# Mutations in a nanobody designed against a copper chaperone

The target was a copper chaperone from Cytophagales, or possibly one domain of it.

Target sequence: METIKLTIPNMKSSHCQMTVTNVVKLVGGNIKSIGPAEVEIELINGSMKKEIINAIEKAGYVVVND

Starting nanobody, numbered sequentially along the chain: EVQLVESGGGLVQPGGSLTLSCAASGFTVSDSPMAWYRQAPGKKRELVAAIVNARMIFYMDSVKGRFTISRDNAKNSVYLQMNSLRAEDTAVYYCARLIQDEPLELSWGQGTLVTVSS

Predicted starting complex, target first:
């Protein structure tokens, strides 16, 4: 298990947060916490990180790391 | 009891079209994220298209513009319209419902085979 924290500036509303939650779950991620512009995701393994970020970006959300 | 029954698969030529259907029972399709996944021989099952919520439909890049996911609430069914089919689209296609539990769980149908071949 590995946990990542992502910053998603345009994920502000609860509707946006729910959409990101569903996208992450559909590609196999587990939400640890989510709030305005931030999400923590528990991964089964580290190789899922790129897949999850890609799915979030395809859904129209910008992921900013660092 | 929750059931998902896929149908509409078959043999089709490259460039052809197919419509897959998913009849749901035991829940209302409008209340859950619904998705189509596929599994090609020797590969992992992958997400193809999803109705994520009332306003958000998601497609994998390789099918965007060719496949359309839709829902008919009166028939409690989900559809996948597949156009411009290619050999790499050959797979067993599964309808899935996202169950909002911890850990992540999906309810699956038995699948319908799509073969794209000359």
């Amino acid at each position: 298990m590995e946990t990542i924290k992502l910053t998603i500036p345009n994920m502000k509303s609860s509707h946006c947060q729910m959409t990101v939650t569903n996208v992450v779950k559909l590609v196999g991620g587990n939400i640890k916490s989510i709030g305005p512009a931030e999400v923590e995701i528990e991964l089964i393994n580290g190789s899922m990180k790129k897949e999850i970020i890609n799915a979030i970006e395809k859904a129209g959300y910008v992921v900013v790391n660092d | 009891e929750v059931q998902l029954v896929e149908s509409g698969g078959g043999l089709v030529q490259p460039g052809g079209s197919l419509t897959l259907s998913c009849a749901a029972s035991g829940f209302t399709v409008s209340d859950s994220p619904m998705a189509w996944y596929r599994q090609a021989p020797g590969k992992k099952r992958e997400l193809v298209a999803a109705i994520v919520n009332a306003r958000m439909i998601f497609y994998m890049d390789s099918v965007k513009g060719r496949f359309t996911i839709s829902r008919d609430n009166a028939k409690n069914s989900v559809y996948l319209q597949m156009n411009s089919l290619r050999a790499e689209d050959t797979a067993v296609y599964y309808c899935a419902r996202l169950i909002q539990d911890e850990p992540l769980e999906l309810s699956w149908g038995q699948g319908t085979l799509v073969t794209v071949s000359s």

All structures and effects on binding described here were computed rather than measured, and they may be mistaken.

1. The predicted effect of M56W, in CDR2 of the binder, was that binding became weaker than in the starting design. The methionine had rested against target T19 and A59, both in helices, whereas the tryptophan variant could not be placed reliably on the target. A rigid double ring may have been too large for a space that accommodated a flexible chain. The starting design remained the running best.

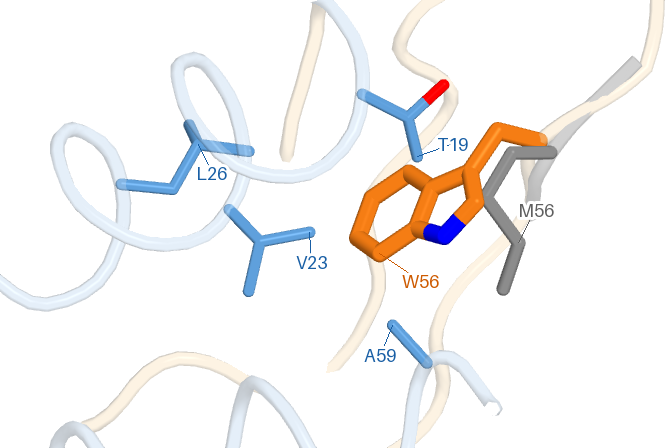
M56W is shown on the earlier design's pose near target T19, V23, L26 and A59, with the old side chain gray, the new one orange and target residues blue. Only one of the repeated predictions is pictured each time, with dashes for its possible hydrogen bonds; the description keeps to bonds found in a majority of the models.

2. The next trial combined F58L in CDR2 with I99S in CDR3. Together they were predicted to help binding. Binder F58 had lain against target A55 and K58; the leucine kept K58 and met V23 in place of A55. Position 99 made no lasting contact as either isoleucine or serine. Elsewhere, the backbone of binder L104 gained a hydrogen bond to target K25, and binder N53 lost one to target T19. The smaller leucine may have fitted better against the helices, but neither mutation was tested alone, so the credit belonged to the pair. Both were carried forward.

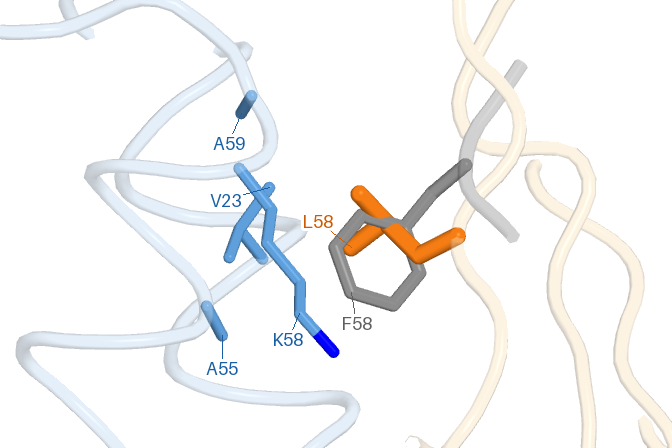
F58L is shown with target V23, A55, K58 and A59.

3. The binder carrying L98E, in CDR3, was predicted to underperform the running best. The leucine had touched target N22, K25 and L26, spanning about one turn of helix. With glutamate, the nanobody docked differently, and the new residue lay against target S13 and S14, hydrogen bonding to both the side chain and the backbone of S14. A charged group was probably a poor substitute for leucine's nonpolar surface, even with a target lysine nearby. L98 was retained.

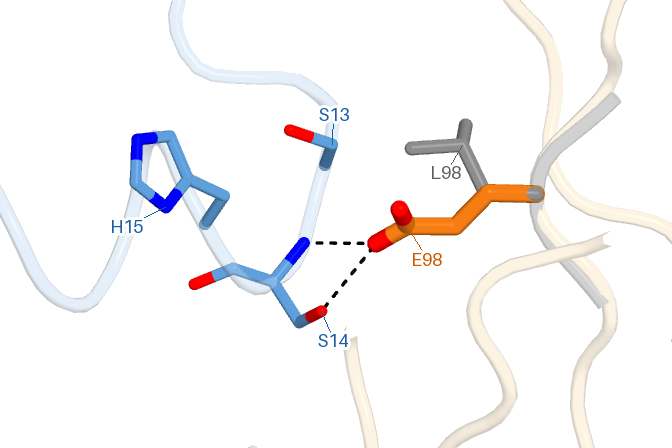
L98E is shown with target S13, S14 and H15, with the earlier binder laid onto the variant's pose.

4. The modeling suggested that L98Y greatly loosened binding compared with the running best. Leucine's contacts with target N22, K25 and L26 gave way to a complex with no dependable arrangement. Tyrosine is uncharged and offers ample nonpolar surface, so the result implied that size and shape also mattered here. The mutation was dropped.

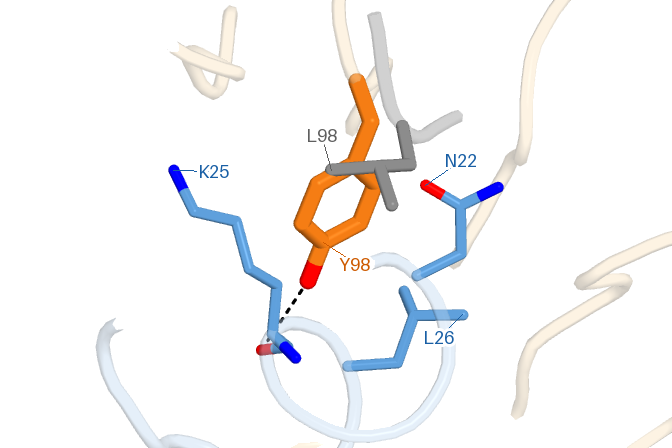
L98Y is shown with target N22, K25 and L26.

5. Relative to the running best, P103T in CDR3 made the nanobody a better predicted binder. Neither proline nor threonine touched the target consistently, and the one change elsewhere was a lost contact between binder L47 and target L26. The contacts therefore did not explain the gain. Proline restricts the backbone, and replacing it may have let the loop settle differently, although this was only conjecture. P103T joined F58L and I99S in the running best.

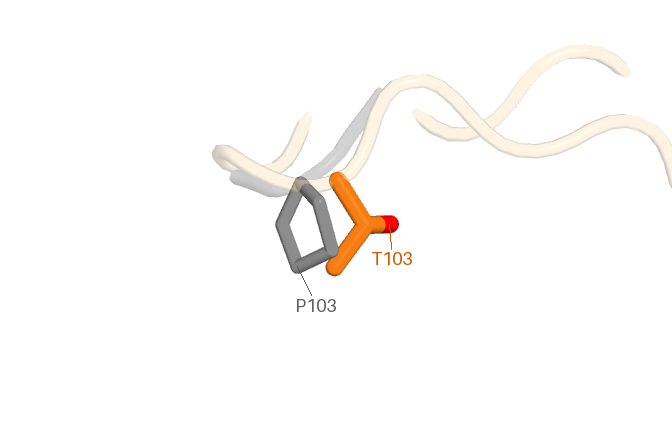
P103T is shown in close-up, with no target residue near enough to be drawn.

6. With V52I, in CDR2, binding was expected to become neither stronger nor weaker. Valine and isoleucine both sat against target V23. Each is hydrophobic and branches close to the backbone, and the extra carbon of isoleucine found no additional partner. The site appeared to tolerate this small enlargement without profiting from it, and V52 stayed.

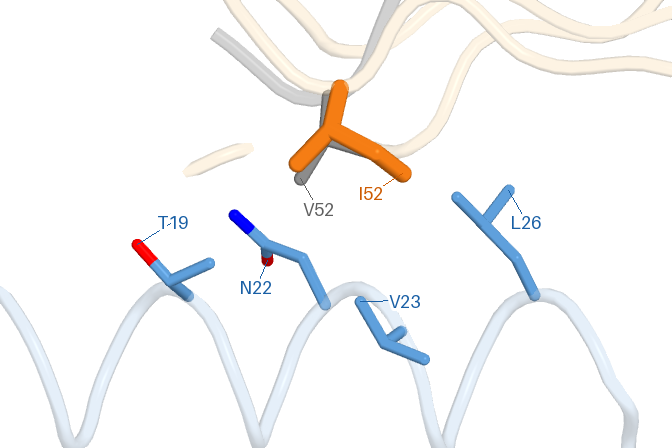
V52I is shown with target T19, N22, V23 and L26.

7. The neighboring CDR2 position received N53Q. This left predicted binding about the same. In the running best, binder N53 once again formed a hydrogen bond to target T19, and glutamine did likewise. The two side chains end in the same amide group, which apparently could reach the threonine from either length of chain. The running best kept N53.

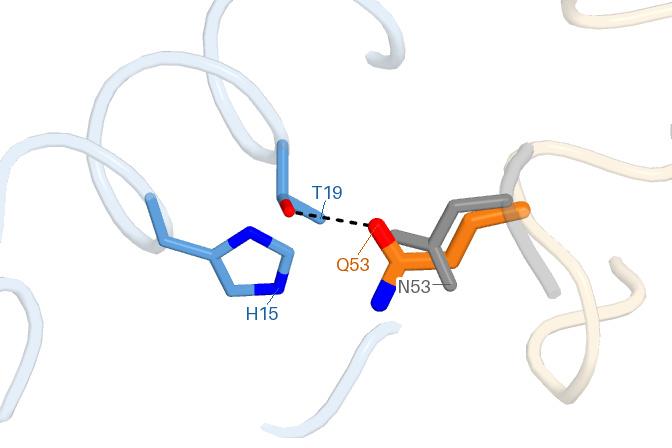
N53Q is shown with target H15 and T19.

8. The variant carrying L98H fell far short of the running best in predicted binding. Where leucine had covered target N22, K25 and L26, histidine yielded no trustworthy placement of the binder. Histidine is smaller than tyrosine, but it too presents a flat ring with polar character. Taken with the glutamate result, this suggested that the patch preferred a branched aliphatic side chain, and L98 was kept.

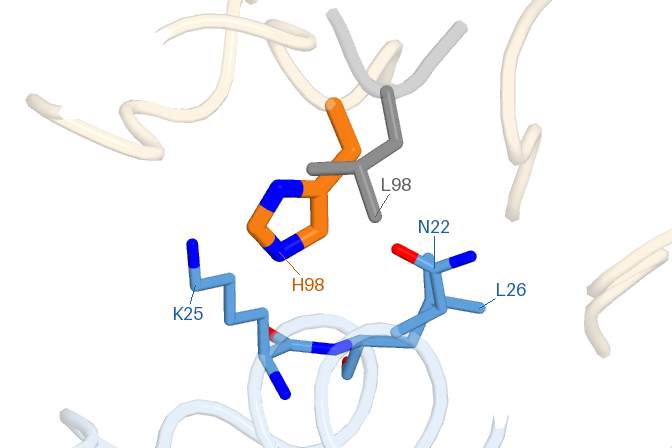
L98H is shown with target N22, K25 and L26.

9. According to the modeling, V52W and L98T together made binding much looser than in the running best. Binder V52 had contacted target V23, and binder L98 the adjacent N22, K25 and L26, so both mutations faced the same target helix. The variant had no well-defined binding position. Tryptophan may have crowded one site, or the shorter, more polar threonine may have left the other poorly covered; the trial could not separate these possibilities. Neither mutation was carried forward.

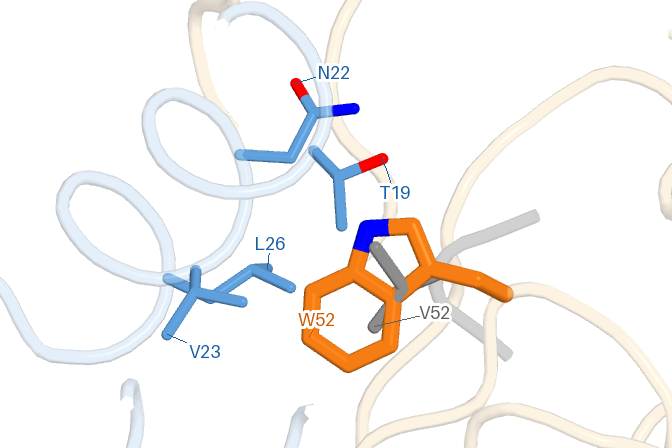
V52W is shown with target T19, N22, V23 and L26.

10. Compared with the running best, L104Q in CDR3 gave a poorer predicted binder. Both side chains lay against target K25, so a change of partner could not account for the loss. Lysine carries its charge at the end of a hydrocarbon chain, and leucine may have covered that chain more favorably than the polar glutamine did. L104 remained in place.

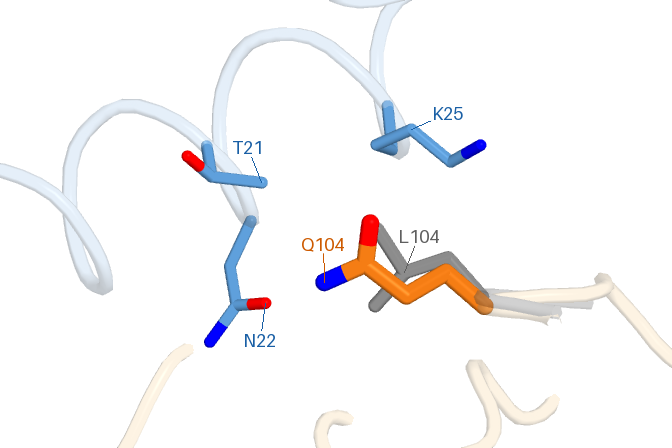
L104Q is shown with target T21, N22 and K25.

11. The likely effect of V52N was much weaker predicted binding. Valine had made a hydrophobic contact with target V23, and with asparagine the binder could not be positioned with any certainty. Asparagine is close to valine in size, and the larger isoleucine had been tolerated, which pointed to polarity as the cause. An amide held against a nonpolar surface gives up hydrogen bonds to water and receives none in return. V52 was retained.

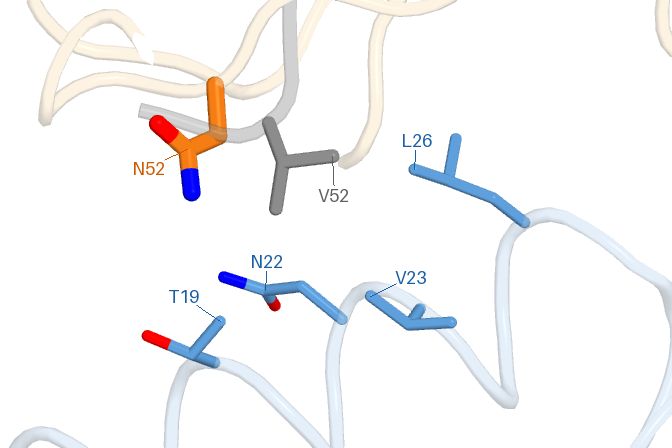
V52N is shown on the earlier design's pose with target T19, N22, V23 and L26.

12. Position 104 was varied again with L104F. The mutation made little difference to computed binding. Phenylalanine preserved leucine's contact with target K25 and also reached target T21, but the wider footprint brought no clear advantage. Set beside L104Q, this suggested that the position needed hydrophobic character more than a particular shape. The running best was unchanged.

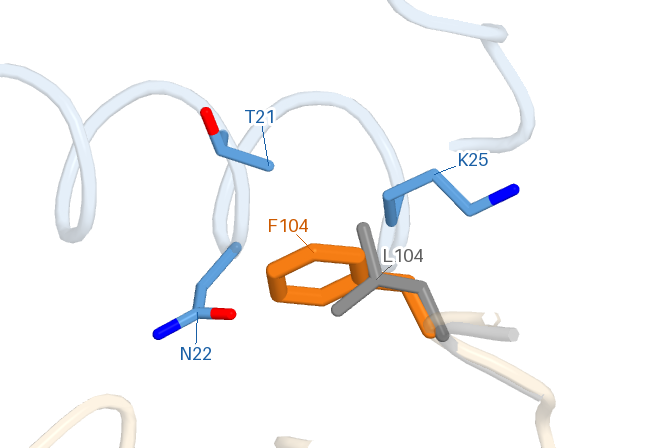
L104F is shown with target T21, N22 and K25.

13. The binder carrying N53H roughly matched the running best in predicted binding. Asparagine's hydrogen bond to target T19 disappeared, and the histidine only grazed target H15 and T19. Since the bond could be lost at no evident cost, it probably contributed little, perhaps because water could satisfy the same groups. N53 stayed.

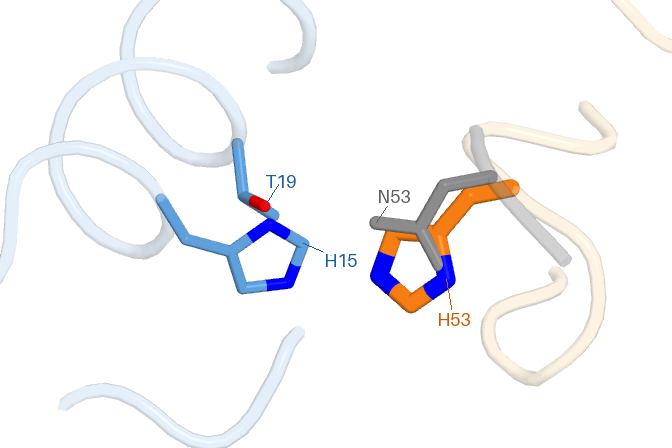
N53H is shown with target H15 and T19.

14. The modeled complex suggested that M56V tightened binding relative to the running best. Methionine had touched target T19 and A59, while valine touched only A59, so the gain did not come from an added partner. A short, branched side chain has less freedom to lose on binding, and it may also have allowed CDR2 to sit more comfortably against the helices. A preference for a compact residue would also fit the earlier result with tryptophan. M56V was carried forward.

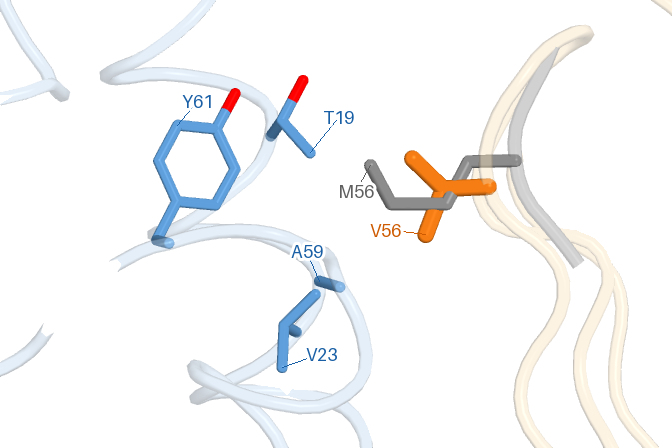
M56V is shown with target T19, V23, A59 and Y61.

15. Against this new running best, L58K made the nanobody a far poorer predicted binder. The leucine had nestled among target V23, K58 and A59. With lysine the binder adopted another orientation, in which the new residue formed a salt bridge with target E57, contacted V62 and V63, and hydrogen bonded to the backbone of V63. A positive charge was probably ill suited to the original site, which was largely nonpolar and bordered by the target's own lysine. As with L98E, new polar contacts in a different orientation did not compensate, and L58 was kept.

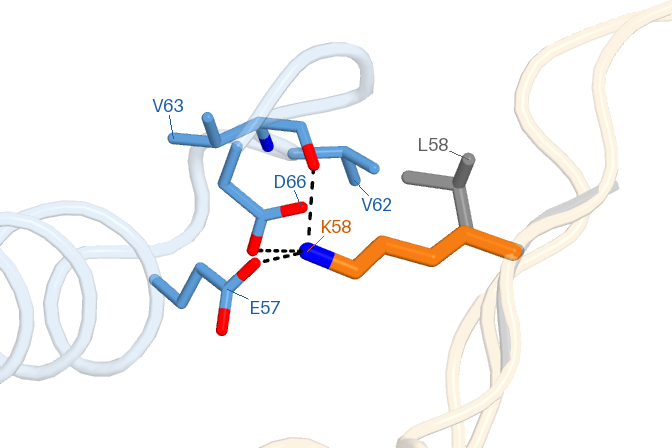
L58K is shown with target E57, V62, V63 and D66, with the earlier binder laid onto the variant's pose.

16. P33S, in CDR1, was expected to weaken binding greatly. Proline had rested against target N22, and serine formed a hydrogen bond to that residue instead. At the same time, binder Q100 lost its own hydrogen bond to target N22, while binder V52 gained a contact with target T19. The variant thus exchanged one hydrogen bond for another and gave up the proline ring, whose nonpolar surface and rigidity may both have mattered. P33 was retained.

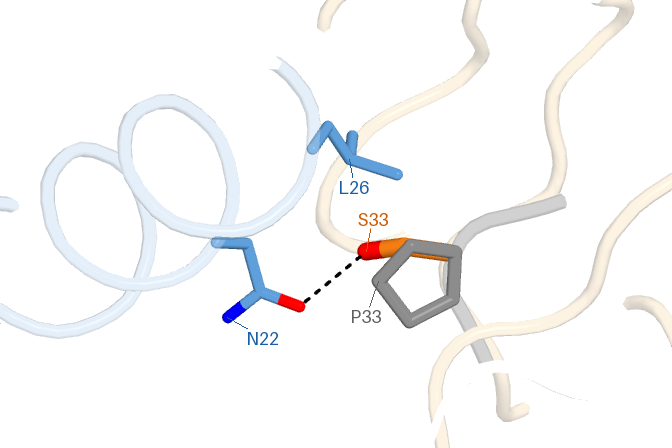
P33S is shown with target N22 and L26.

17. This trial paired L58W in CDR2 with L106W in CDR3. The combination was predicted to hurt binding severely. At binder position 58, tryptophan kept target K58 but exchanged V23 and A59 for V27 and A55. Binder L106 had only brushed target L26, whereas W106 lay against both K25 and L26. Binder L47 and A50 also gained contacts with target L26, but binder L98 lost that residue and binder L104 lost target K25. The large rings seemed to have displaced better-fitting contacts, although the loss could not be assigned to either one. Both mutations were dropped.

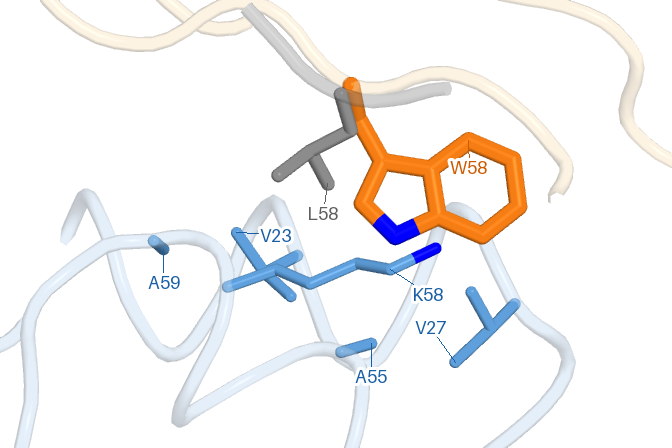
L58W is shown with target V23, V27, A55, K58 and A59.

The best design overall came from trial 14 and carried M56V, F58L, I99S and P103T. It ranked far above the starting design in predicted binding, and its interface was modeled with moderate confidence.

Final sequence: EVQLVESGGGLVQPGGSLTLSCAASGFTVSDSPMAWYRQAPGKKRELVAAIVNARVILYMDSVKGRFTISRDNAKNSVYLQMNSLRAEDTAVYYCARLSQDETLELSWGQGTLVTVSS

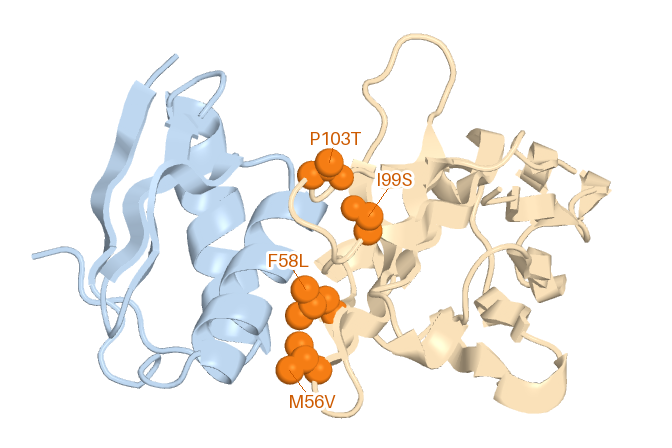
The whole final complex is shown with the target pale blue, the binder pale orange and the side chains that differ from the start as orange spheres.

Against this target, the predictions favored modestly sized hydrophobic side chains fitted to the helical surfaces around target N22 to L26 and K58 to A59. On the binder, that meant leucine at 98 against target N22, K25 and L26, valine or isoleucine at 52 against target V23, and proline at 33 against target N22. Leucine at binder position 58 spanned target V23, K58 and A59, with a compact valine at 56 also meeting A59. Either leucine or phenylalanine served at binder position 104 beside target K25. Threonine was preferred to proline at binder position 103 despite making no consistent contact.

Polar contacts completed the modeled interface. Binder Q100 hydrogen bonded to target N22 and binder Y37 to the backbone of target L26, while target K58 formed a salt bridge with binder D61 and a hydrogen bond with the backbone of binder Y59. These binder residues were never mutated, so their individual worth remained unknown. Binder N53, facing target T19, accepted glutamine or histidine with little change.

The predictions favored keeping P33 and avoiding polar or charged replacements at binder positions 52, 58, 98 and 104. They also argued against aromatic rings at 56 and 98 and, less certainly, against tryptophan at 52, 58 and 106, which was tried only in paired mutations. Preserving the fit of the hydrophobic side chains appeared to matter more than adding hydrogen bonds or bulk.